Scientist: The surface this binder covers is a patch of helices and neighbouring loops on DsbA, a periplasmic thiol:disulfide interchange protein from Rhodobacterales.

The target sequence is: MDRRYFLVAGAAAIAAGGAYFWPANSTTSLPGLGAANAQEAGEVDTSIVAEMSLGDPNAPVTVVEYASYTCPHCRSFHENTFKDIKAAYIDTGKVHFIYREVYFDRFGLWAAMVARCGGPERYFALADMIYAQQSDWARGDTPTVIVDKLKKIGLTAGLTPDELDACMQNEDMARAMVAVFQENSERDSIRSTPSFLINGDLVAGDKSFEEFSALLDEKLG

The starting 65-residue minibinder is: MKITKRRMIDFMVRAWLSIFRGEEDDPDVPENYLYVFEDGKPVYYVLWNSGAYDRYDEDSFVPNQ

This is the structural model for those sequences.
Amino acid sequence: MDRRYFLVAGAAAIAAGGAYFWPANSTTSLPGLGAANAQEAGEVDTSIVAEMSLGDPNAPVTVVEYASYTCPHCRSFHENTFKDIKAAYIDTGKVHFIYREVYFDRFGLWAAMVARCGGPERYFALADMIYAQQSDWARGDTPTVIVDKLKKIGLTAGLTPDELDACMQNEDMARAMVAVFQENSERDSIRSTPSFLINGDLVAGDKSFEEFSALLDEKLG
Amino acid sequence: MKITKRRMIDFMVRAWLSIFRGEEDDPDVPENYLYVFEDGKPVYYVLWNSGAYDRYDEDSFVPNQ
Repeated sequence: MDRRYFLVAGAAAIAAGGAYFWPANSTTSLPGLGAANAQEAGEVDTSIVAEMSLGDPNAPVTVVEYASYTCPHCRSFHENTFKDIKAAYIDTGKVHFIYREVYFDRFGLWAAMVARCGGPERYFALADMIYAQQSDWARGDTPTVIVDKLKKIGLTAGLTPDELDACMQNEDMARAMVAVFQENSERDSIRSTPSFLINGDLVAGDKSFEEFSALLDEKLG
Repeated sequence: MKITKRRMIDFMVRAWLSIFRGEEDDPDVPENYLYVFEDGKPVYYVLWNSGAYDRYDEDSFVPNQ
């Protein structure tokens, strides 16, 4: 009996938009949301959120990927296309690659906290492990099992239990990460995952190596 | 129903922290949230520990003050 709290695929989110909501039982108990309560709340310090990137910052093409660690199509792109794109375009100086996280629910945020826990230098190695094991950790029977499986990935990557506990409870970082996600996704009009900005041009959906490389070659001229 | 972006961040973070702080049974704490696209537009659902949920679309948001 797998009872998962809304493990949302990016592509499924597109395809299931109207069918993937809780329409009939909205009861609000939220505290007052008046403008007076928001004026002097502290600004979220987003400067603590490192940009996760690969390749030469001066490359002729910049690719931004918007992806969620809970999205099966994001895993598919990572496993079937990204690694070949990295070898052919990122490692060769043709593409500067930026990864931006999307948090469909708390599980993707937990995964991102683990991925960031070792700093920018270890980010993509942890991302590889998180995507490779997505079907195992994301389908855990309870939230506690999901957290434990994500921590195990971190331990396997050489993080300590104390480091992982600190990272996964770092409220200031989580708040900053969510603020960055909201700002970036709204600015770039992200409507699905994976989505890409290729020199600012929005391209949606999981792509094969052949499809994605054709898009890059067009920009490379 | 109106909400600020800052308040939504509070809900998302509280849902993330609740399991680490033993707050899973507090009815005033979000259990989870769902960020989805409906008709190509972003929508947030907040799931409360009570089993209730609230929906926030783009028209629900007011500027931070």

Colleague: The structures and outcomes here all come from computation, so they are plausible but unmeasured.

Scientist: How does the binder substitution F37I affect binding?

Colleague: Predicted binding is about the same, so the start remains the running best. On the binder's first strand, F37 rests against target F104, I190, R191 and S192. Isoleucine reaches only R191, so the ring's wider coverage seems dispensable.

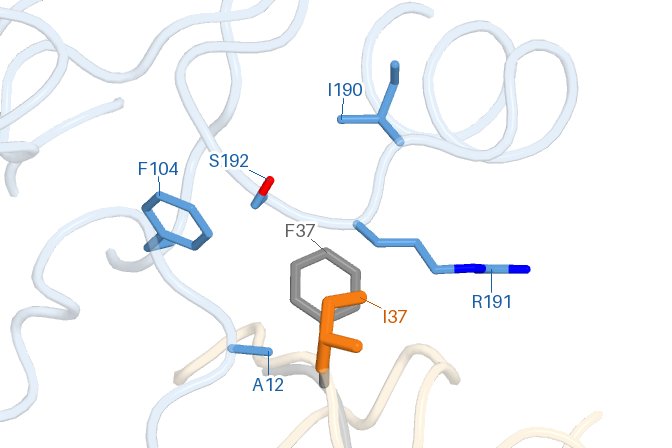
F37I near target F104, I190, R191 and S192, with the old side chain gray, the new one orange and target residues blue. Throughout, dashed lines are the polar contacts of just the one model drawn; the description keeps to bonds found in a majority of the models.

Scientist: Would N32F+L34M make the binder better?

Colleague: Probably not; it looks worse and is dropped. On the first strand, phenylalanine touches target D105 and R106 but cannot make N32's hydrogen bond to the R106 backbone. L34 meets target F6, V8, Y20 and W22, whereas methionine keeps only W22. Either loss could matter.

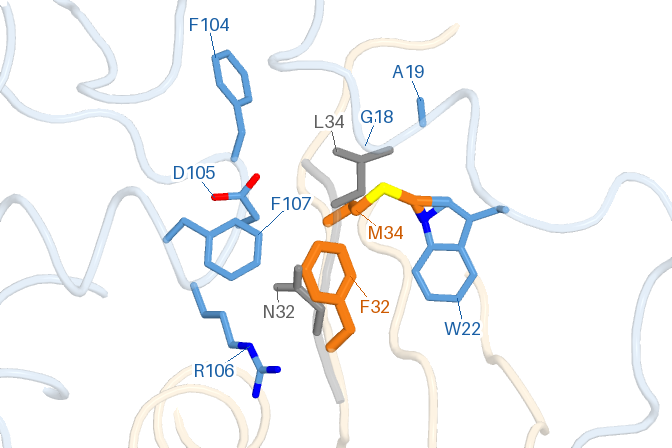
N32F+L34M with target W22, D105 and R106.

Scientist: Would R6K+Y33R bind less well than the running best?

Colleague: Yes, far less well in the prediction, so neither stays. R6, in the binder's helix, forms a salt bridge with target E43, while first-strand Y33 lies along the target's Y103 to R106 loop, hydrogen-bonding to its backbone. Both replacements merely graze the target, and the binder sits differently. Their effects cannot be separated.

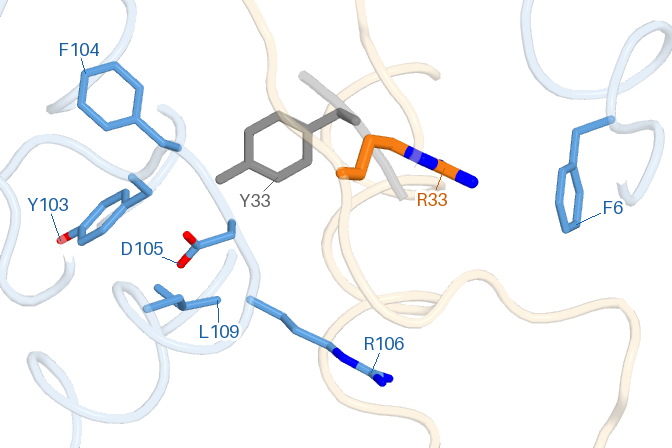
Y33R with target F6 and Y103 to R106.

Scientist: Can I order Q65S without worrying about losing binding?

Colleague: Yes, binding is expected to hold steady, though the substitution is not carried forward. This is the binder's last residue, and neither side chain makes lasting contact with the target.

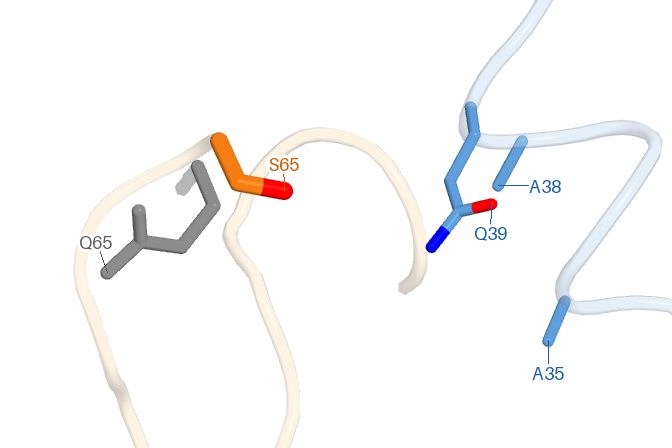
Q65S with target A35, A38 and Q39.

Scientist: Does Y53M improve the fit at the interface?

Colleague: No, modelled binding is essentially unchanged, and the running best stands. On the third strand, Y53 touches target W22, P23 and N25 and hydrogen-bonds to the backbone there. Methionine gives all that up, which suggests those contacts contribute little.

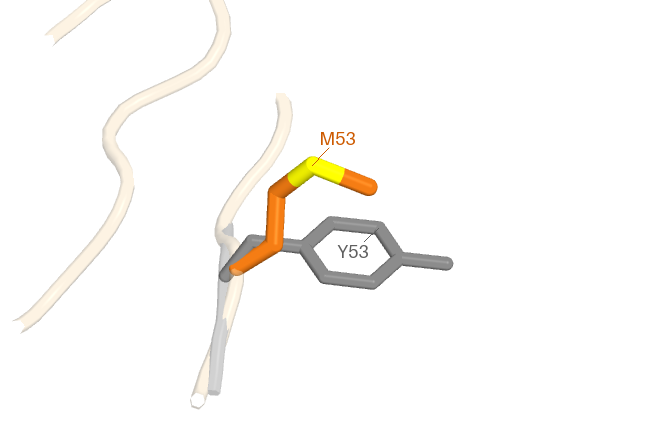
Y53M, with the old binder laid onto the new pose.

Scientist: What is the effect of I9V+R21L?

Colleague: Unfavourable: predicted binding suffers, and the pair is dropped. In the binder's helix, I9 fits against target R175, V178, A179 and Q182, and the shorter valine misses the last two. Leucine removes R21's salt bridge to target E171. Lost packing, lost charge pairing or both may be responsible.

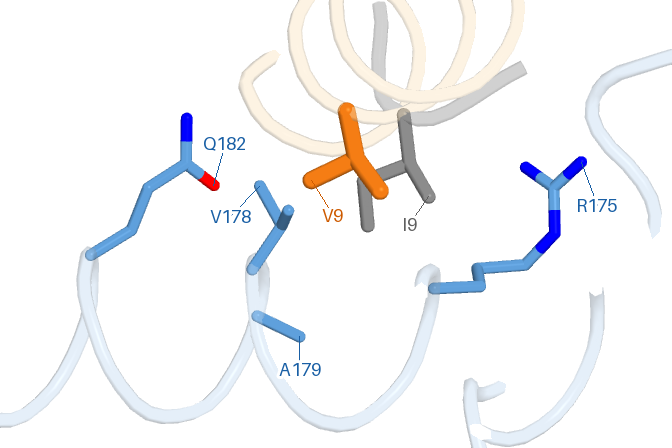
I9V with target R175, V178, A179 and Q182.

Scientist: Would L34G make a better binder?

Colleague: Probably not; it looks unchanged, so leucine stays. Glycine sheds the side chain's hydrophobic packing and only brushes target W22 and F104. As the binder shifts, its E31 and L47 pick up target R3, which may compensate.

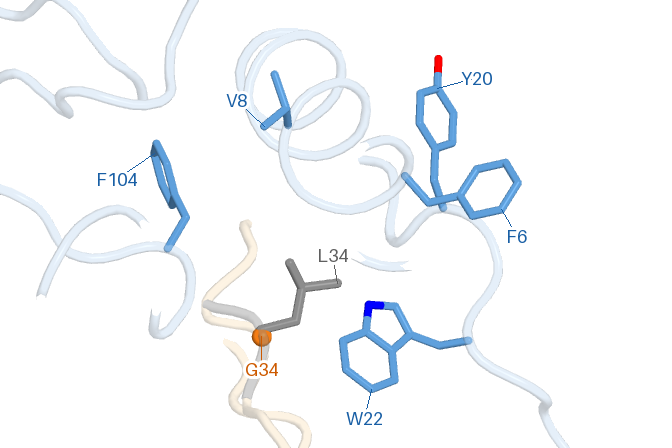
L34G with target F6, V8, Y20, W22 and F104.

Scientist: Would the K5R design bind less well?

Colleague: No, it is predicted to bind about as well, and lysine stays. Either positive side chain reaches from the binder's helix to form a salt bridge with target E186, which probably explains the tie.

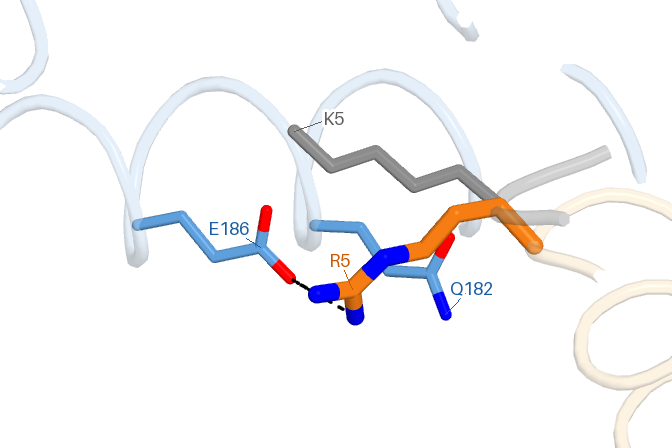
K5R with target Q182 and E186.

Scientist: Can I order R6F+N32V without risking binding?

Colleague: No, binding is expected to drop, so both are left out. Phenylalanine lies against target Q39, G42 and V44 but has no charge to pair with E43. Valine loses N32's hydrogen bond to target R106, and binder A15 loses its bond to R106 too. Both designs that replace N32 fare worse, but neither changes it alone.

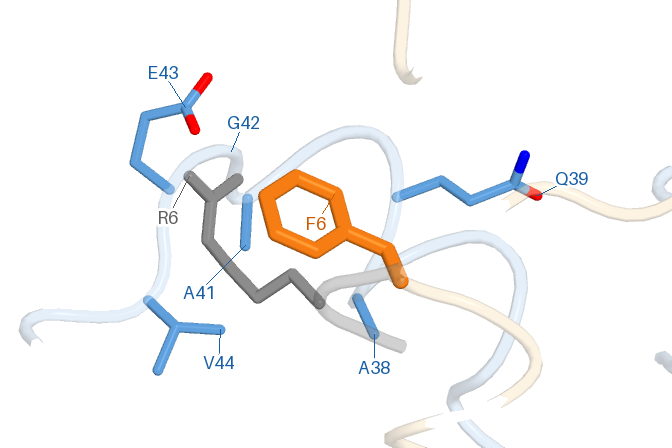
R6F with target Q39, G42, E43 and V44.

Scientist: Does G51S improve complementarity with the target?

Colleague: Predicted binding improves, and this becomes the running best. The contacts don't explain why: the third-strand glycine only skims target N25, and serine has no stable partner on the target.

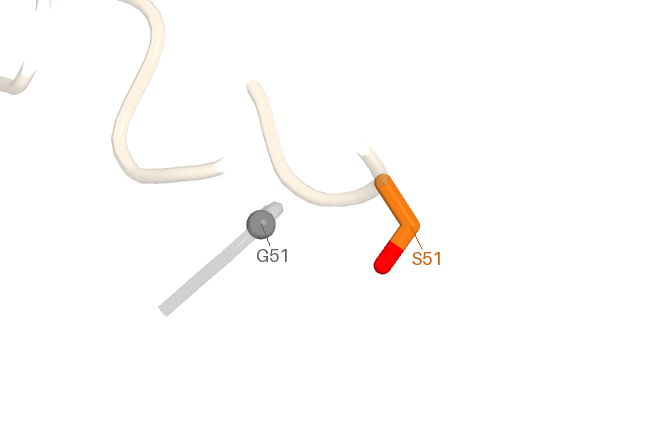
G51S, with the old binder superimposed on the new pose.

Scientist: How would you characterise Y33V on top of that?

Colleague: Favourable: computed binding improves, and valine is carried forward. It only brushes target F104 and D105, giving up tyrosine's packing and its hydrogen bond to the D105 backbone. The binder resettles, with its V13 reaching target V178 and its W16 moving toward target Y103 and D105. That adjustment, or valine's preference for strands, may account for the gain.

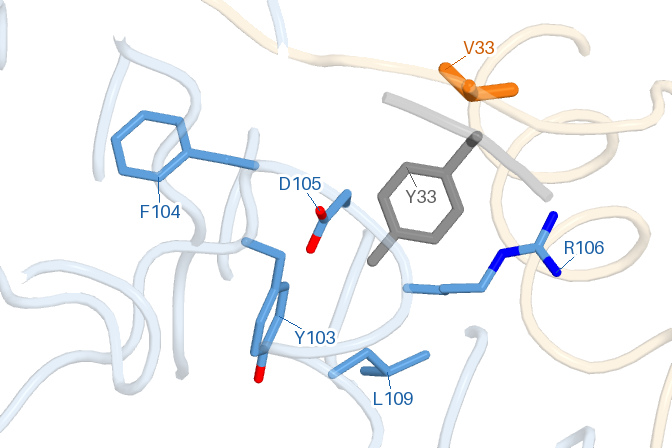
Y33V with target Y103 to R106 and L109.

Scientist: Would I9M+Y56P make the binder better?

Colleague: Probably not; it looks far worse and is discarded. Before the change, I9 nestles against the target helix around V178, while third-strand Y56 has no lasting target contact. Afterwards, the binder cannot be placed reliably. Proline may disrupt the strand, or methionine may fit poorly.

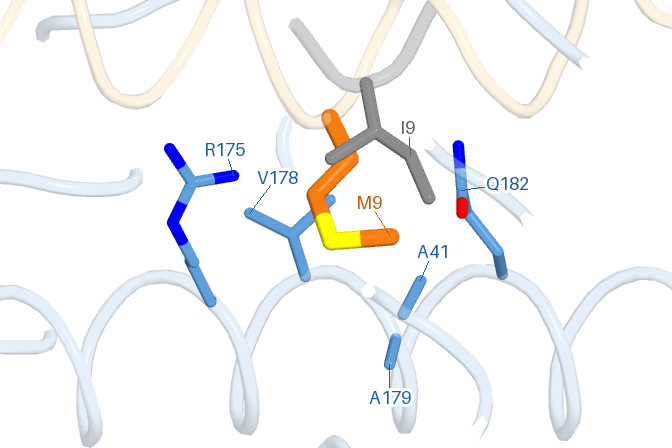
I9M with target R175, V178, A179 and Q182.

Scientist: Would V36R bind less well than the running best?

Colleague: No, about as well by prediction, and it is not adopted. First-strand V36 has no steady partner on the target. Arginine adds a hydrogen bond to the backbone of target F104, perhaps offset by the cost of pinning down a long, flexible side chain.

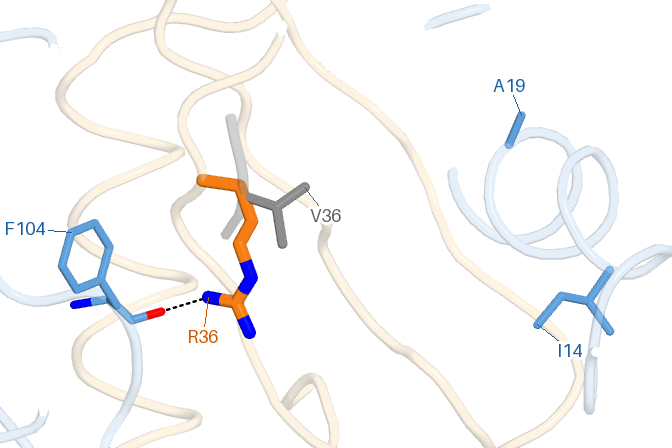
V36R with target I14, A19 and F104.

Scientist: Is D54I+R55P safe to order?

Colleague: No, binding is predicted to fall sharply, so the running best stands. Neither third-strand residue holds the target beforehand, and both replacements just graze target T28. Binder I9 loses target Q182, and binder F37 loses target S192. Proline lacks the backbone hydrogen used in strand pairing, so the fold may suffer, though isoleucine could share the blame.

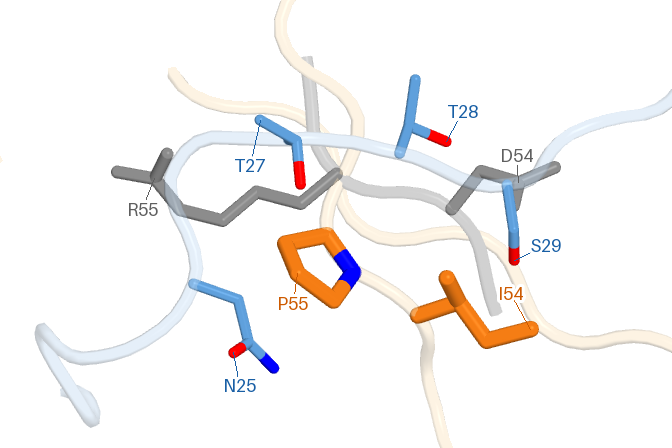
D54I+R55P near target N25, T27, T28 and S29, with the old binder laid onto the new pose.

Scientist: Does W16A+Y53T improve the interface?

Colleague: Yes, modelled binding improves, and both are kept. In the binder's helix, W16 touches target Y103, D105, R106, L109 and V178. Alanine retains only L109, along with the backbone hydrogen bond to target W110. Binder Y53, now against target R4 and F6, becomes a threonine that scarcely reaches R4. Meanwhile binder L17 gains target Q169, and binder I19 gains target P143 and T144. Less bulk may let the helix settle better, but neither substitution can be credited alone.

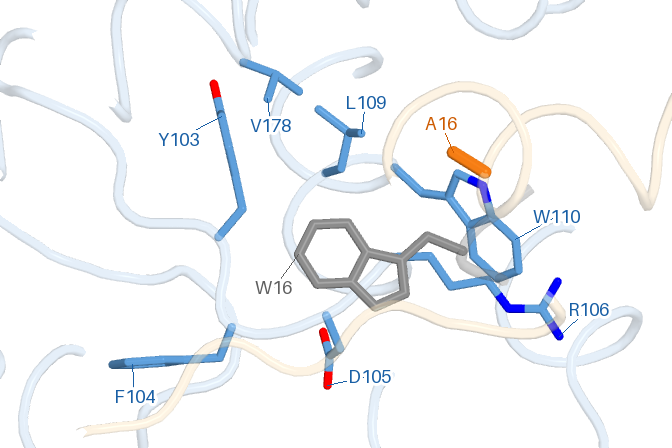
W16A with target Y103, D105, R106, L109, W110 and V178.

Scientist: Which design is best overall?

Colleague: The one carrying W16A+Y33V+G51S+Y53T. It is predicted to bind far better than the start, with a confidently modelled interface.

Its sequence is: MKITKRRMIDFMVRAALSIFRGEEDDPDVPENVLYVFEDGKPVYYVLWNSSATDRYDEDSFVPNQ

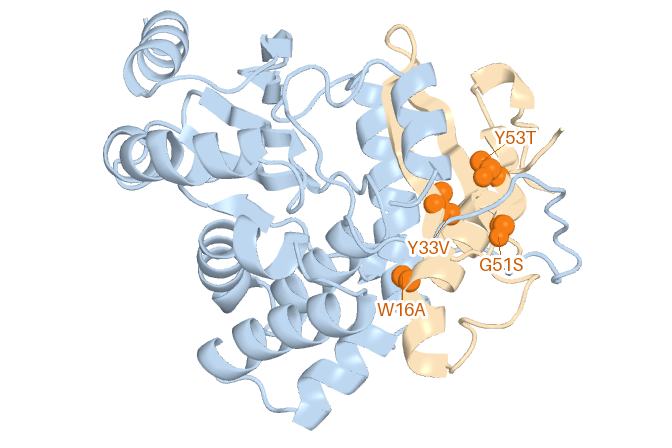
The whole final complex, with the target pale blue, the binder pale orange and side chains that differ from the start as orange spheres.

Scientist: So what does this target want from a binder?

Colleague: The predictions favor a helix with a hydrophobic face: binder I9, M12 and V13 against the target helix around V178, and binder I19 and F20 against target W110, P143, V147 and M168. Charges flank that face, with binder K5, D10 and R21 pairing with target E186, R175 and E171. Arginine serves equally at position 5.

On the first strand, they favor keeping polar N32 against target R106 and aromatic Y35 paired backbone to backbone with target F104, though neither is tested alone. Bulk is less important than it looks: binder positions 34 and 37 tolerate smaller residues, valine beats tyrosine at 33, and alanine at 16 with threonine at 53 beats two aromatics. Serine is preferred to glycine at 51.

The cautions all come from paired substitutions, so they are tentative. The predictions favor leaving binder R6, I9, R21 and N32 in place, avoiding arginine at 33 and keeping proline out of the third strand.